Mutational analysis of an antibody Fv against an Lrp/AsnC family regulator

Target, an Lrp/AsnC family transcriptional regulator from Enterococcus raffinosus (possibly a single domain): MDETDKKILNLLKENARIPYSEIAQKVSLSPPAVKERITKMENTGIIDKYTIHINHKKLGKSIIAFIMFETINCKAF

Starting Fv, heavy-chain and light-chain variable domains: VH: QVQLKQSGPGLVQPSQSLSITCTVSGFSLTSVNVHWVRQSPGKGLEWLGVIWTTGNTAYNTPFTSRLSINKDNSKSQVFFKMNSLQSNDTAIYYCARTGSPDDDYILYWGQGTLVTVSA VL: DILLTQSPVILSVSPGERVSFSCRASQSADKYLHWYQQRTNGSPRLLIKYASELQSGIPSRFSGSGSGTDFTLSINSVESEDIADYYCQQSHSSPQTFGAGTKLELK

The site comprised target helix residues Y20, S21, E22, Q25, P31 and P32, and loop residues N15, R17, I18, P19, S28, L29 and S30. Numbering is sequential along each chain, and antibody residues are marked heavy-chain or light-chain. All structures, and all gains, losses and neutral effects, were estimated by computation rather than measured. The starting Fv served as the first working design, although it could not be placed reliably on the target.

1. With light-chain H92→I, the Fv was predicted to bind the target better. It now adopted a defined pose, with the isoleucine, in CDR-L3, resting against target S30. A branched nonpolar side chain may fit this loop better than an imidazole, although there was no reliable earlier pose for comparison. This variant became the working design.

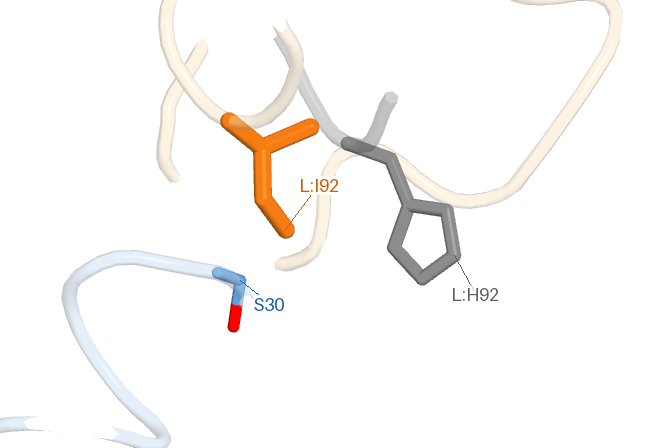
Light-chain H92→I beside target S30, with the old side chain gray, the new one orange and target residues blue. Dashes in these pictures mark polar contacts in a single prediction; the text goes by what most predictions agree on, which may be fewer bonds.

2. In the heavy-chain T53→P + N56→D variant, the modelled interaction was greatly weakened, and no reliable pose remained. In CDR-H2, heavy-chain T53 had only grazed target R17 and P19, whereas heavy-chain N56 had lain against target E22 and hydrogen-bonded to it. Aspartate would replace an amide donor with a like charge beside that glutamate, and proline could distort the loop. Their effects could not be separated, and neither was kept.

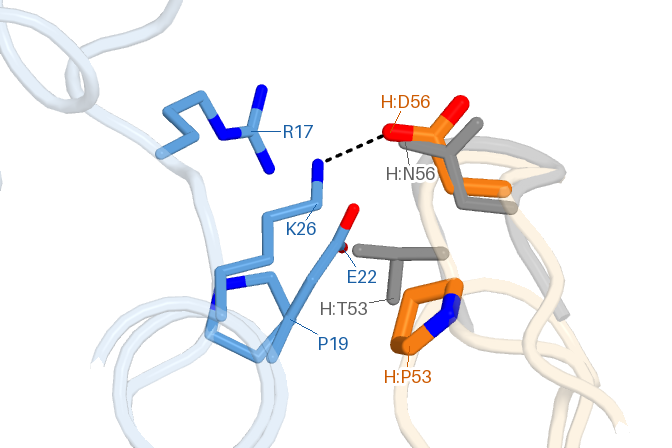
Heavy-chain T53→P + N56→D with target R17, P19, E22 and K26.

3. Carrying heavy-chain T54→M, the predicted complex appeared far less stable than that of the working design. The CDR-H2 threonine had contacted target I18 and E22 and hydrogen-bonded to the latter, whereas the variant had no dependable placement. Methionine is longer and lacks a hydroxyl, so it probably forfeited the bond and crowded the site. It was discarded.

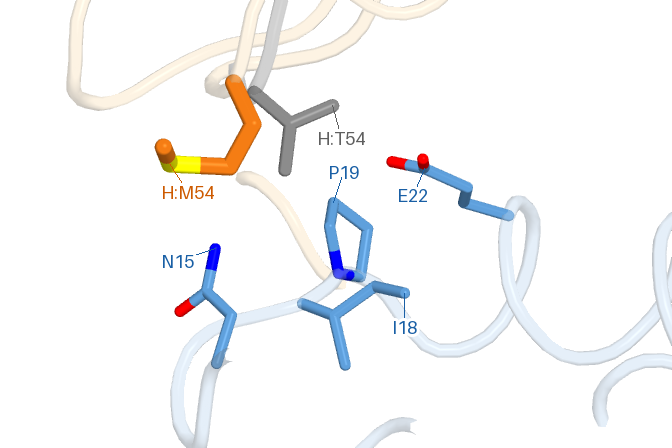
Heavy-chain T54→M, superposed on the earlier design's pose, with target N15, I18, P19 and E22.

4. In the heavy-chain T54→H variant, the computed hold on the target was much weaker, again without a credible pose. Histidine can donate a hydrogen bond, but its ring presumably could not fit where threonine had met target I18 and E22. Threonine was retained.

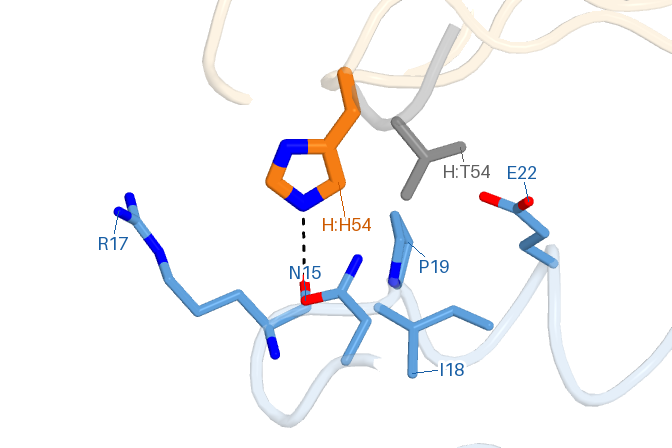
Heavy-chain T54→H with target N15, R17, I18, P19 and E22.

5. With heavy-chain T54→S, the Fv was expected to bind less well. Serine preserved the hydrogen bond to target E22 but not the packing against I18 and E22, and light-chain I92 lost contact with target S30. This milder decline suggested that a small hydroxyl-bearing residue sustained the pose and that threonine's methyl group improved the fit. The working design was unchanged.

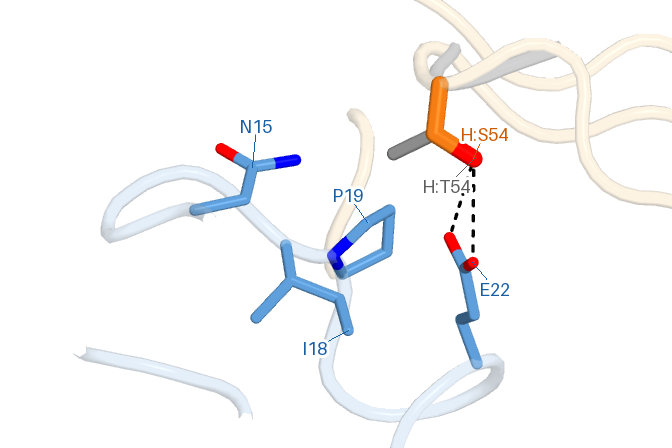
Heavy-chain T54→S with target N15, I18, P19 and E22.

6. In the light-chain Y32→D + S91→F variant, the predicted interaction was strengthened. In CDR-L1, the tyrosine had rested on target P32, while the aspartate lay against S30. In CDR-L3, the serine had only brushed target P31, while the phenylalanine met Q25. Elsewhere, light-chain Y50 took up the contact with target P32, and heavy-chain N33 and the heavy-chain P101 backbone gained hydrogen bonds to target S21. Heavy-chain W52 lost its bond and packing with S21, and heavy-chain N56 its packing with E22. Removing one aromatic ring and adding another apparently reseated the Fv, so neither mutation could be credited alone. Both were carried forward.

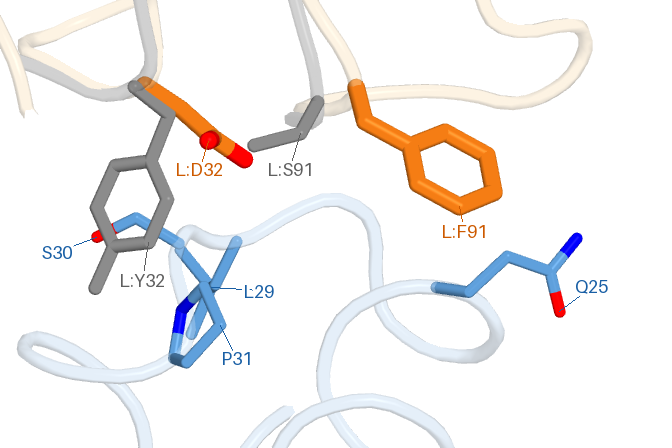
Light-chain Y32→D + S91→F, with the old binder superposed on the new pose, beside target Q25, L29, S30 and P31.

7. Carrying heavy-chain D102→Q, the modelled complex appeared far less stable and its pose became uncertain. The CDR-H3 aspartate had lain against target Y20 and hydrogen-bonded to its backbone, while also forming a main-chain bond with S21. A short carboxylate is well suited to backbone amides near the start of a helix, a role that the longer, neutral glutamine may have filled poorly. The mutation was rejected.

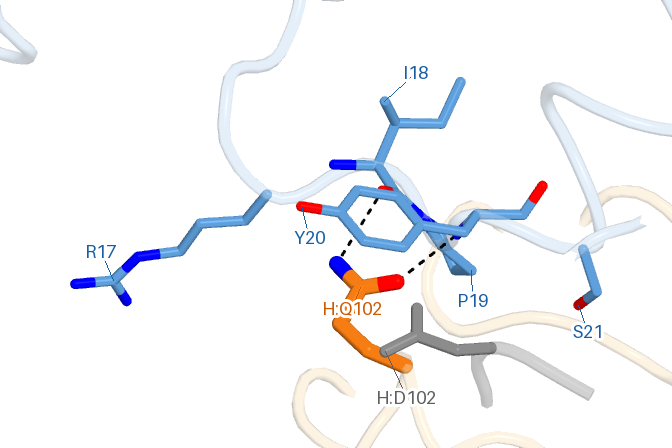
Heavy-chain D102→Q with target R17, I18, P19, Y20 and S21.

8. In the heavy-chain D102→E variant, the predicted hold was much weaker. Glutamate kept the packing and hydrogen bond with target Y20, but the main-chain bond with S21 disappeared. Charge alone was evidently insufficient, and the extra methylene may have displaced the loop. Aspartate was retained.

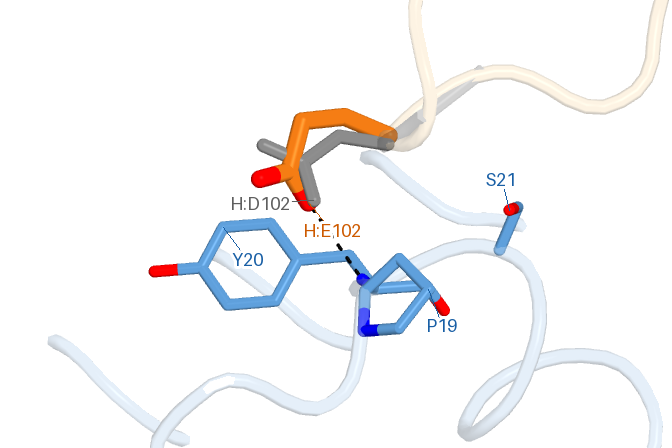
Heavy-chain D102→E with target P19, Y20 and S21.

9. With heavy-chain T54→V + light-chain S94→N, the Fv was predicted to bind far worse, and it could not be positioned reliably. Valine matches threonine in shape but cannot supply its hydrogen bond to target E22. The CDR-L3 serine had both contacted and hydrogen-bonded to target Q25, an arrangement that the larger asparagine might disturb. Either mutation could have been responsible, and both were dropped.

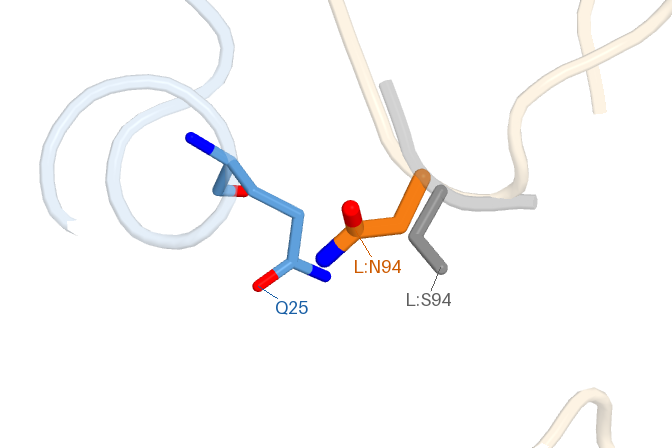
Light-chain S94→N, superposed on the earlier design's pose, with target Q25.

10. In the heavy-chain D102→R + light-chain D30→Y variant, the computed interaction was greatly weakened, leaving no trustworthy pose. Arginine reversed the charge and lengthened the side chain that had engaged target Y20, whereas light-chain D30, in CDR-L1, had made only marginal contact with target S30. The earlier heavy-chain D102 variants made arginine the likelier cause, but tyrosine was not tested alone. Neither was adopted.

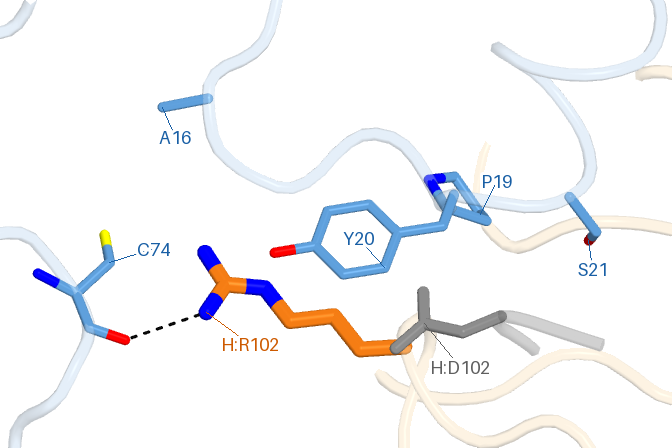
Heavy-chain D102→R with target A16, P19, Y20, S21 and C74.

11. Carrying heavy-chain T54→D + light-chain I92→W, the predicted complex appeared far less stable and had no well-defined arrangement. Aspartate put a negative charge where threonine had bonded to target E22, and tryptophan added bulk where isoleucine had touched target L29. Repulsion and crowding were both plausible, and the pair was set aside.

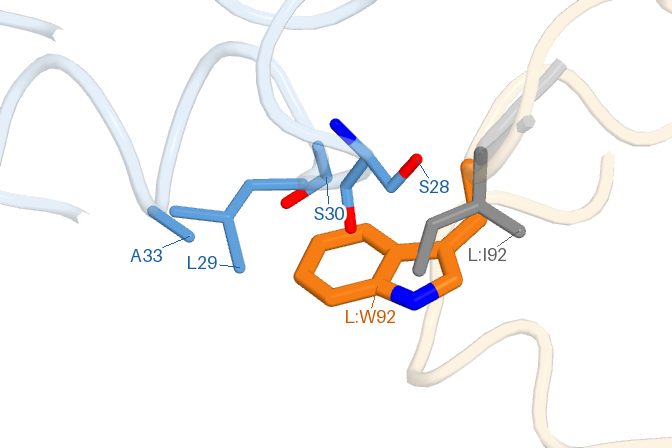
Light-chain I92→W, superposed on the earlier design's pose, with target S28, L29, S30 and A33.

12. In the heavy-chain P101→K variant, the modelled hold was much stronger. Like the proline, this CDR-H3 lysine rested against target P19 and bonded to S21 through its backbone, while heavy-chain N56 regained its packing against target E22. These contacts did not explain the size of the gain, although removing proline's constraint may have let the loop settle more favorably. This variant became the working design.

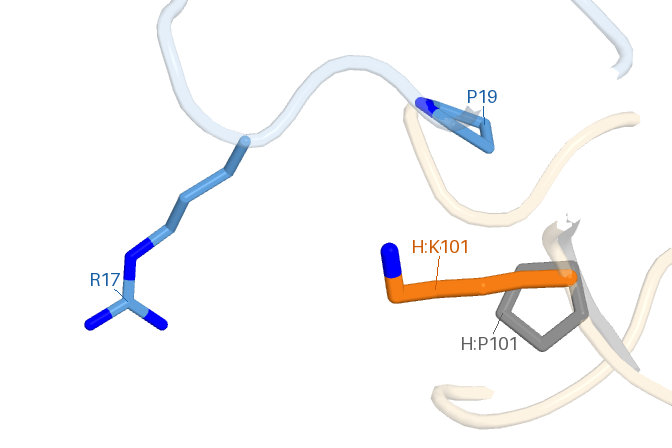
Heavy-chain P101→K with target R17 and P19.

13. With light-chain I92→W alone, the Fv was expected to bind far worse. Tryptophan contacted target S28, L29 and S30, just as isoleucine had, so the contacts offered no explanation. The large indole may simply have fitted this loop poorly. Isoleucine was retained.

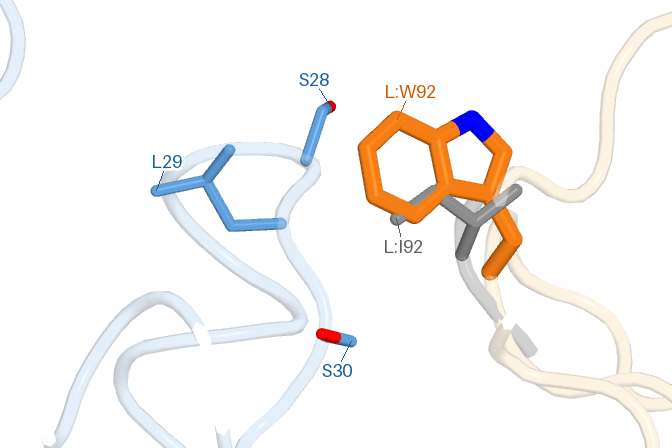
Light-chain I92→W with target S28, L29 and S30.

14. In the heavy-chain T54→H + D102→Y variant, the predicted interaction was greatly weakened, and no dependable pose emerged. Rings replaced the short side chains that had contacted and hydrogen-bonded to target E22 and Y20, respectively. Histidine had already been damaging alone in an earlier background, so tyrosine's share was unknown. Neither was kept.

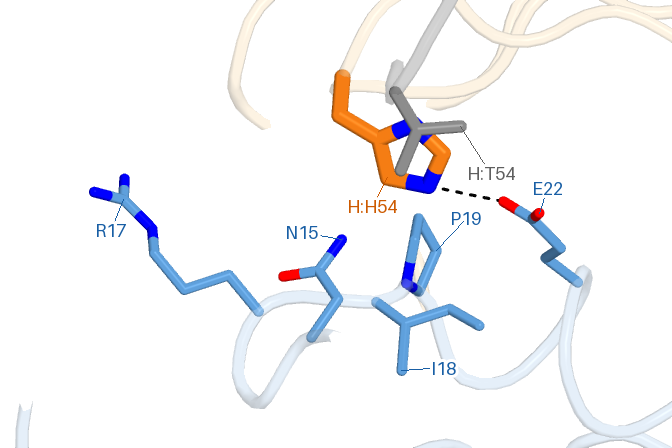
Heavy-chain T54→H with target N15, R17, I18, P19 and E22.

15. Carrying light-chain I92→P, the computed complex appeared about as stable as that of the working design. Proline touched target L29 but gave up isoleucine's contacts with S28 and S30. A compact nonpolar residue therefore seemed to matter more than the extent of contact. The working design was unchanged.

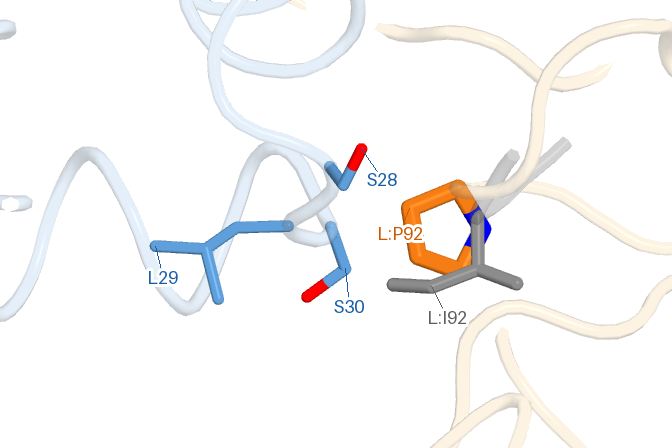
Light-chain I92→P with target S28, L29 and S30.

The best design overall was variant 12, which combined light-chain H92→I + Y32→D + S91→F with heavy-chain P101→K. It was predicted to bind far better than the starting Fv, although confidence in its modelled interface was only moderate.

Final sequence: VH: QVQLKQSGPGLVQPSQSLSITCTVSGFSLTSVNVHWVRQSPGKGLEWLGVIWTTGNTAYNTPFTSRLSINKDNSKSQVFFKMNSLQSNDTAIYYCARTGSKDDDYILYWGQGTLVTVSA VL: DILLTQSPVILSVSPGERVSFSCRASQSADKDLHWYQQRTNGSPRLLIKYASELQSGIPSRFSGSGSGTDFTLSINSVESEDIADYYCQQFISSPQTFGAGTKLELK

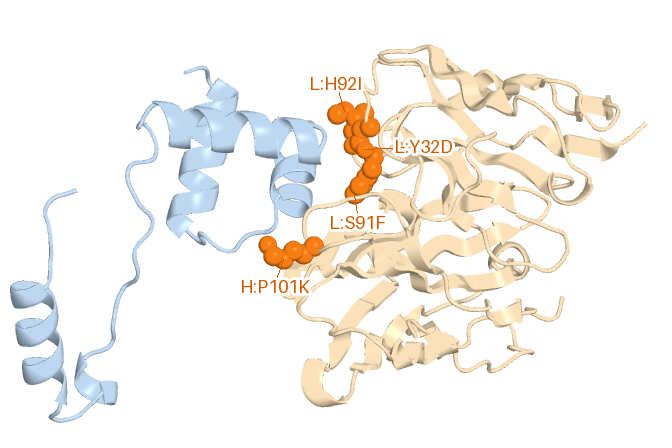
The whole final complex, with the target pale blue, the binder pale orange and side chains that differ from the start shown as orange spheres.

The predictions favored short polar side chains against the target's Y20–E22 segment: aspartate at heavy-chain 102 for the Y20 backbone, and threonine at heavy-chain 54 for E22. Heavy-chain N56 also bonded to target E22 and heavy-chain N33 to S21, while heavy-chain W52 covered E22 and Q25. Beside target P19, lysine was strongly preferred to proline at heavy-chain 101.

Against target S28–S30, the predictions favored a compact nonpolar residue, isoleucine or proline, at light-chain 92. Light-chain D32 and F91 were supported only as a pair, and F91 made no clear target contact in the final model. Light-chain S94, light-chain Y50 and heavy-chain D104 completed the interface at target Q25, P32 and P31, respectively.

The predictions argued against lengthening heavy-chain 102 even with its charge preserved, enlarging heavy-chain 54 or removing its methyl group, and placing tryptophan at light-chain 92. Acidic residues facing target E22 also appeared unfavorable, although they were tested only alongside other mutations.